Researcher: The target is the T3SS negative regulator GrlR from Phyllobacterium.

Target sequence: MPNNFREGIYRAEFDTHSMQGIGLVVLRDGRVYGGDTLIYYVGTYSLSGNFITAQVKARPFKGMTSETIASVFGGDENGLELVGEIRGDHISLSGKSQNSLGNDIEIKLNFLHE

Starting minibinder: SNISKEELKRKQLRIMVEQAFRQVVREMLEEKELSEEEIEEEIEEYLESAEDTYDEMVEFMMKKMDAN

All structures and binding effects discussed here are predicted, not measured.

Is there any binding benefit from changing the binder's glutamate 56 to tryptophan?

Modeller: None, it's a predicted liability. A bulky aromatic replaces an acid on helix 2, but neither version docks reliably, so contacts can't explain the loss.

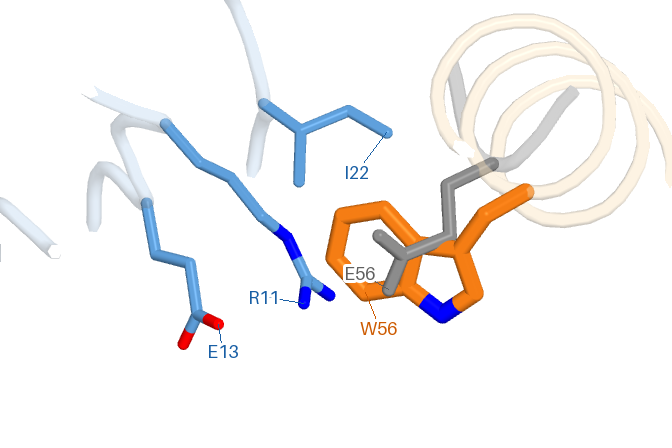
Glutamate 56 to tryptophan, with the old side chain gray, the new one orange, and target Arg11, Glu13 and Ile22 blue. Each close-up shows one of several predicted models, with close polar atoms joined by dashes; the description keeps to bonds found in a majority of the models.

Researcher: Rate valine 24 to aspartate as positive, negative or null for affinity.

Modeller: Negative, by prediction. With no trustworthy pose for either, I can only suggest that this helix 1 site prefers a hydrophobic group to a charge.

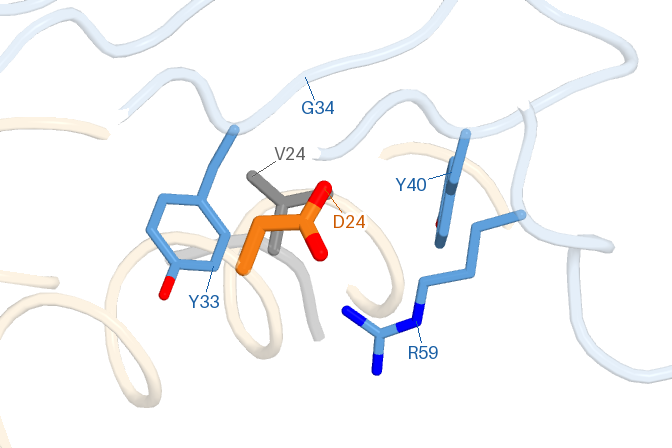
Valine 24 to aspartate, with target Tyr33, Gly34, Tyr40 and Arg59.

Researcher: Is methionine 57 to glutamate a favourable change?

Modeller: No, it's modelled as unfavourable. Helix 2 trades a flexible hydrophobic chain for an acid, but both placements are too uncertain to show why that hurts.

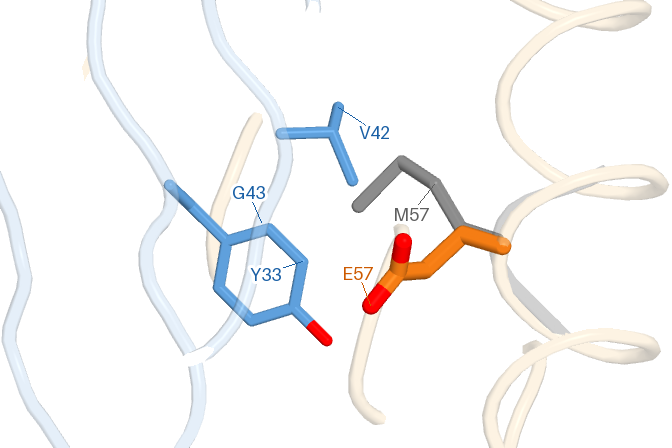
Methionine 57 to glutamate, the old binder overlaid on the new pose, with target Tyr33, Val42 and Gly43.

Researcher: Characterise the binding outcome of glutamate 33 to aspartate.

Modeller: Predicted binding is unchanged. This loop residue shortens and keeps its charge, still without a reliable pose. The starting design remains the incumbent.

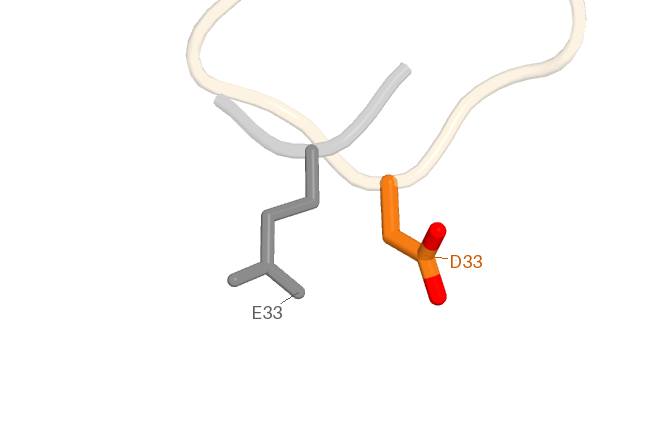
Glutamate 33 to aspartate, with no target residue near enough to draw.

Researcher: How does glutamate 42 to lysine fare against the incumbent?

Modeller: It fares better in the prediction and is carried forward. A credible pose now emerges, with this helix 2 lysine hydrogen-bonding to the backbone of target Glu114. Reversing the charge beside that acidic residue may outweigh repulsion from the target's nearby Arg28.

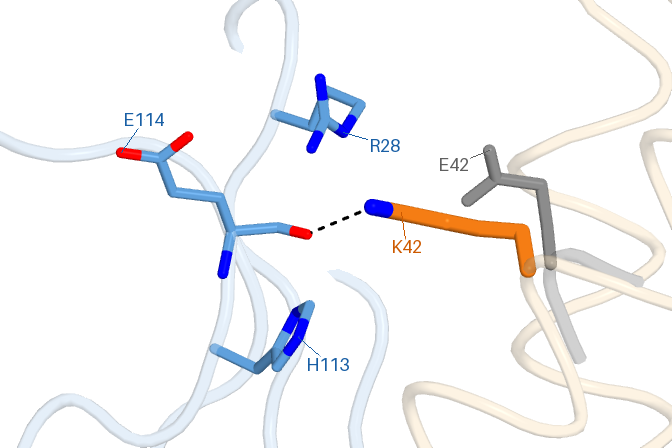
Glutamate 42 to lysine, with target Arg28, His113 and Glu114.

Researcher: Would lysine 32 to glutamate tighten or loosen the grip?

Modeller: It's expected to tighten it, so the edit stays. The loop lysine pairs with target Asp29 but sits near positive Arg28. Glutamate forms a salt bridge with that arginine instead, plausibly turning repulsion into attraction. Binder Leu29 and Ser49 also gain contact with target Arg28 and Leu112, respectively.

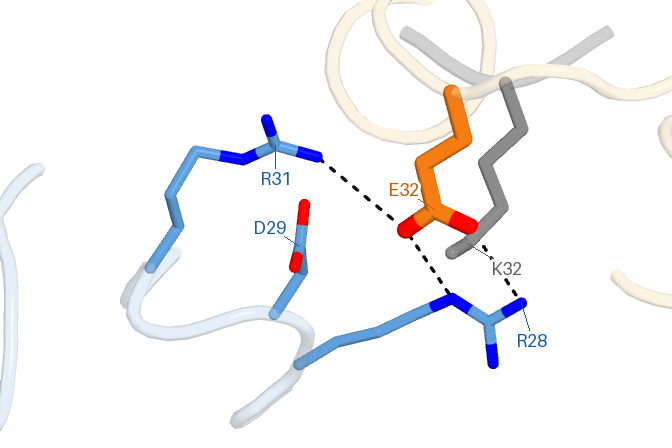
Lysine 32 to glutamate, with target Arg28, Asp29 and Arg31.

Researcher: Any benefit from methionine 57 to glutamine?

Modeller: None, it's a computed liability. Methionine lies across target Ile22, Gly23, Leu24, Asp36 and Thr37. Glutamine keeps only Ile22, adding a hydrogen bond to its backbone, and binder Tyr46 loses target Gly8 and Arg28. The polar bond apparently can't repay the lost packing.

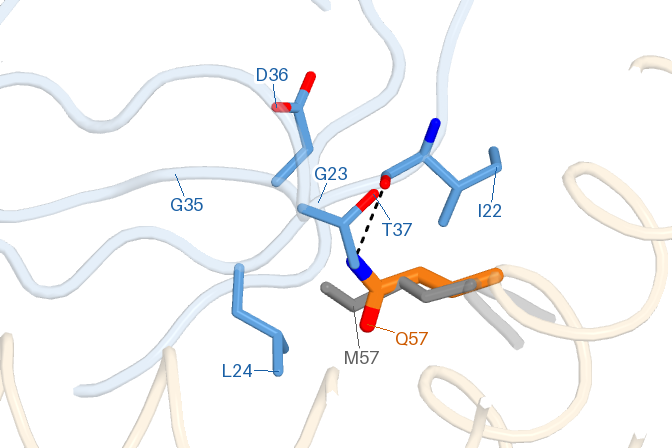
Methionine 57 to glutamine, with target Ile22, Gly23, Leu24, Asp36 and Thr37.

Researcher: How would you rate phenylalanine 21 to leucine?

Modeller: Negative for predicted affinity. From helix 1, the ring touches target Ile9 and Leu24, whereas leucine, perhaps too short, reaches only Ile9. Binder Glu27 gains contact with target Tyr33, but binder Leu29, Tyr46 and Ser49 lose interactions.

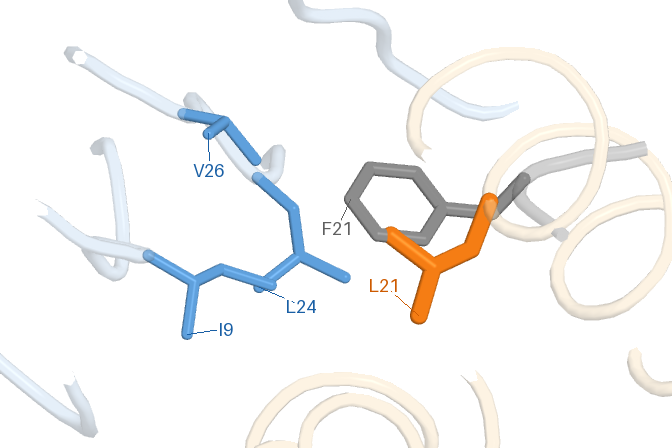
Phenylalanine 21 to leucine, with target Ile9, Leu24 and Val26.

Researcher: Is threonine 53 to serine favourable?

Modeller: No, it's predicted to be strongly unfavourable. Threonine on helix 2 rests against target Arg11 and Leu24, and with serine the binder no longer docks reliably. The missing methyl group may fill an important space there.

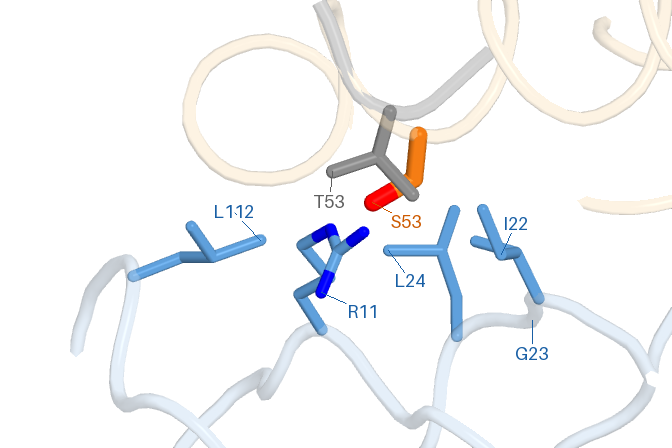
Threonine 53 to serine, overlaid on the earlier pose, with target Arg11, Ile22, Gly23, Leu24 and Leu112.

Researcher: Characterise the outcome of tyrosine 54 to phenylalanine.

Modeller: Modelled binding improves, giving a new incumbent. Either ring on helix 2 meets target Leu24, so the contacts don't explain the gain. Possibly that hydrophobic neighbour suits a ring without a hydroxyl.

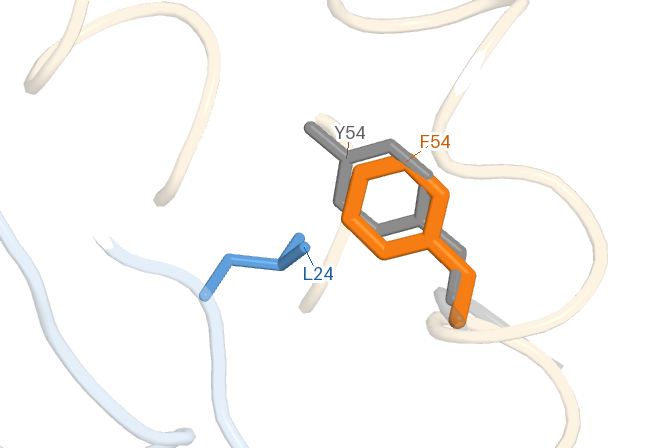
Tyrosine 54 to phenylalanine, with target Leu24.

Researcher: How does glutamate 27 to aspartate fare in this round?

Modeller: About equally, by prediction, so the incumbent stands. Glutamate on helix 1 touches target Tyr33, hydrogen-bonds to Tyr40 and pairs with Arg59. The shorter aspartate holds none of these, and binder Val24 loses target Phe61. Those polar bonds may add little over bonds to water.

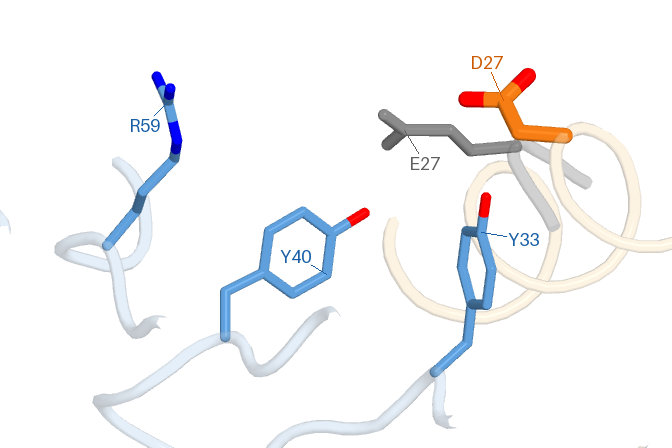
Glutamate 27 to aspartate, with target Tyr33, Tyr40 and Arg59.

Researcher: Would serine 49 to alanine tighten or loosen the grip?

Modeller: Neither is expected, and serine stays. Both small residues sit on helix 2 against target His113, which suggests the hydroxyl is dispensable.

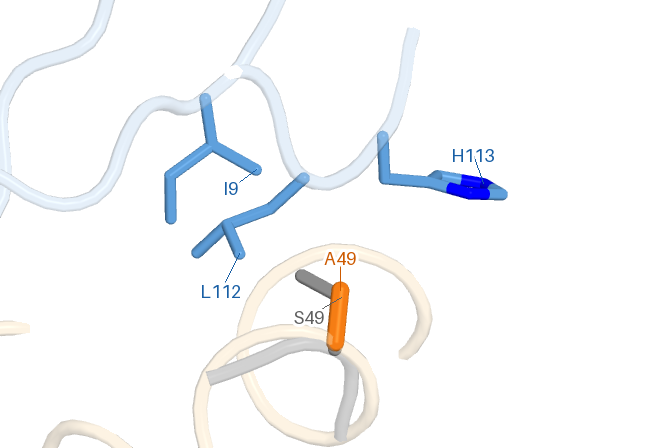
Serine 49 to alanine, with target Ile9, Leu112 and His113.

Researcher: Any benefit from methionine 57 to phenylalanine?

Modeller: None, it's a large predicted liability. The ring keeps target Ile22 and Asp36 and picks up Thr37, but gives up Gly23 and Leu24. Binder Met61 loses target Thr37, and binder Tyr46 loses target Gly8. With glutamate and glutamine also worse, the site seems to need both flexibility and hydrophobicity.

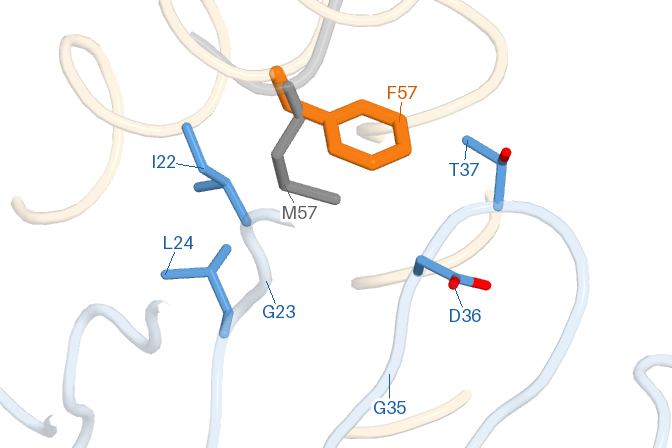
Methionine 57 to phenylalanine, with target Ile22, Gly23, Leu24, Asp36 and Thr37.

Researcher: Rate phenylalanine 21 to methionine for affinity.

Modeller: Null, as computed, so phenylalanine remains. Methionine drops target Ile9 but keeps Leu24. Leucine does the opposite and fares worse, so reaching Leu24 may matter more than having a ring.

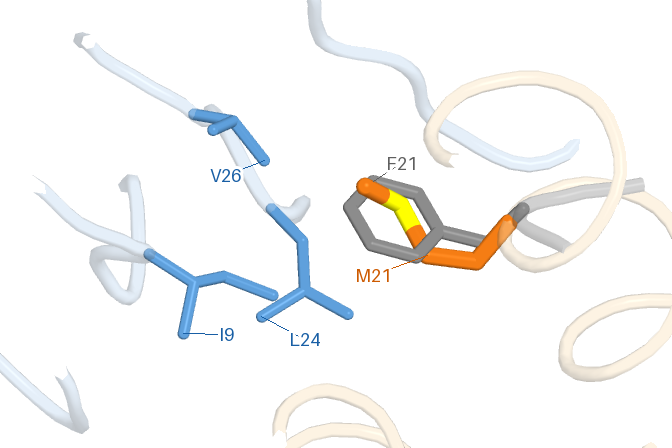
Phenylalanine 21 to methionine, with target Ile9, Leu24 and Val26.

Researcher: Is alanine 20 to glycine favourable?

Modeller: It's predicted to be neutral and isn't adopted. Alanine on helix 1 leans on target Phe61, while glycine only grazes it, so that methyl contact seems minor.

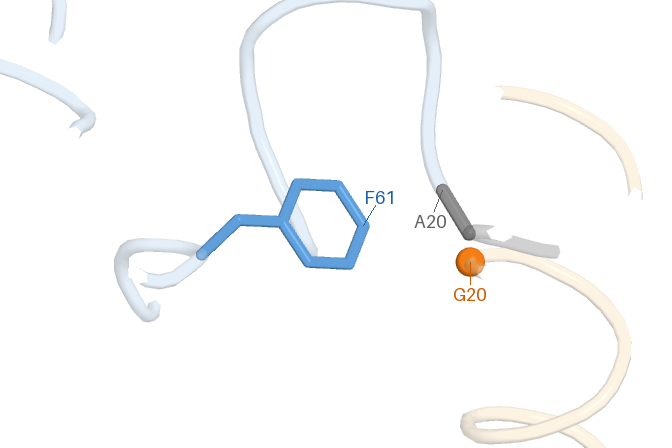
Alanine 20 to glycine, with target Phe61.

Researcher: Characterise the outcome of leucine 29 to tyrosine.

Modeller: Modelled binding is severely impaired. Either side chain on helix 1 contacts target Arg28, but with tyrosine the binder's Met28 loses its packing against target Arg28 and Arg31, along with its backbone hydrogen bond to Arg31. The larger ring may push its neighbour away.

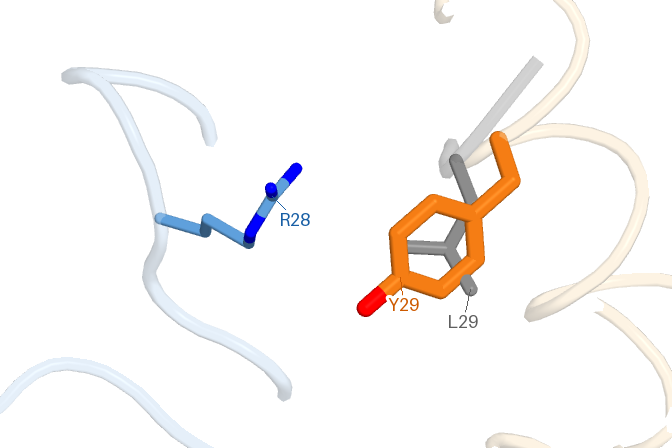
Leucine 29 to tyrosine, with target Arg28.

Researcher: How does tyrosine 46 to phenylalanine fare against the incumbent?

Modeller: It's predicted to fare worse. This helix 2 tyrosine contacts target Gly8, Ile9, Val26, His113 and Glu114, and hydrogen-bonds to Arg28. Phenylalanine loses that bond, plus Gly8 and His113, so the hydroxyl probably helps seat the ring.

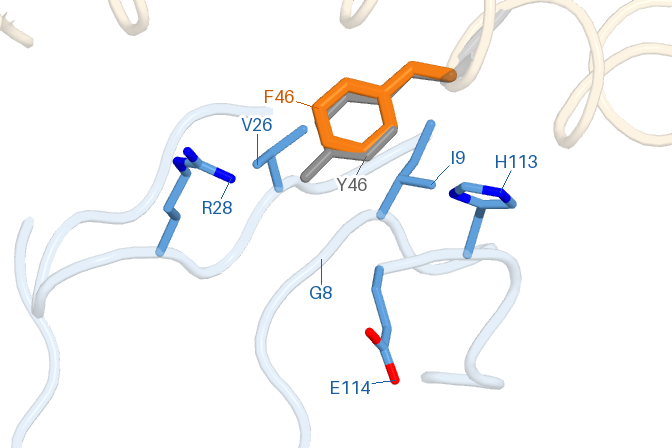
Tyrosine 46 to phenylalanine, with target Gly8, Ile9, Val26, Arg28, His113 and Glu114.

Researcher: Would glutamine 23 to arginine tighten or loosen the grip?

Modeller: Neither, by prediction, so the incumbent holds. Glutamine on helix 1 just brushes target Lys62, and arginine finds no lasting partner, suggesting a peripheral site. Binder Met28 and Glu32 lose polar bonds to target Arg31 at no evident cost.

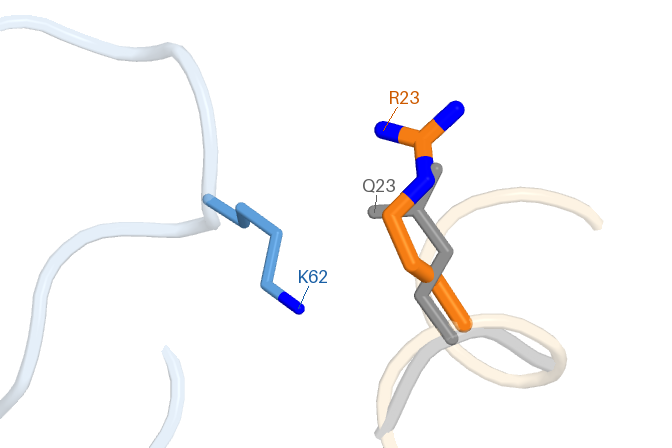
Glutamine 23 to arginine, with target Lys62.

Researcher: Which design is best overall?

Modeller: The one combining glutamate 42 to lysine, lysine 32 to glutamate and tyrosine 54 to phenylalanine. It's predicted to bind far better than the start, with a confidently modelled interface.

Final sequence: SNISKEELKRKQLRIMVEQAFRQVVREMLEEEELSEEEIEEKIEEYLESAEDTFDEMVEFMMKKMDAN

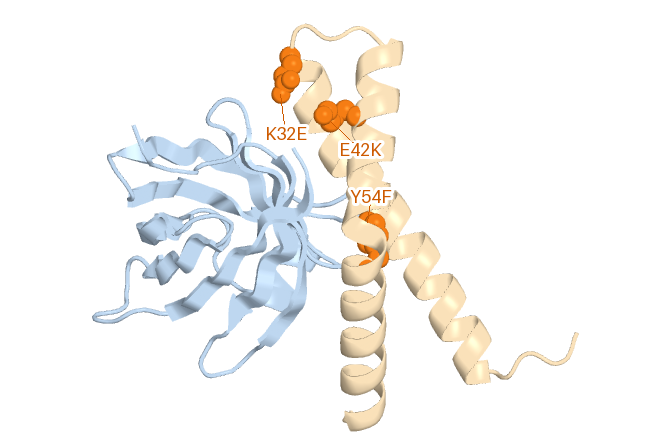
The final complex, with the target pale blue, the binder pale orange and side chains that differ from the start as orange spheres.

Researcher: What does this target want from a binder?

Modeller: The predictions favour two helices laying hydrophobic side chains across the target's strands, around Ile9, Ile22, Leu24 and Val26. On the binder, that means flexible methionine at 57, threonine with its methyl at 53, phenylalanine at 54, phenylalanine or methionine at 21, and probably valine at 24.

Near target Arg28, they favour binder glutamate at 32, a hydrogen-bonding tyrosine at 46, lysine at 42 reaching target Glu114, and leucine at 29, which leaves binder Met28 in contact. Binder positions 20, 23, 27, 33 and 49 tolerate the edits tried, without gain.

They argue against polar or aromatic replacements at 57, serine at 53, leucine at 21, aspartate at 24, bulky rings at 29 or 56, and removing the hydroxyl at 46.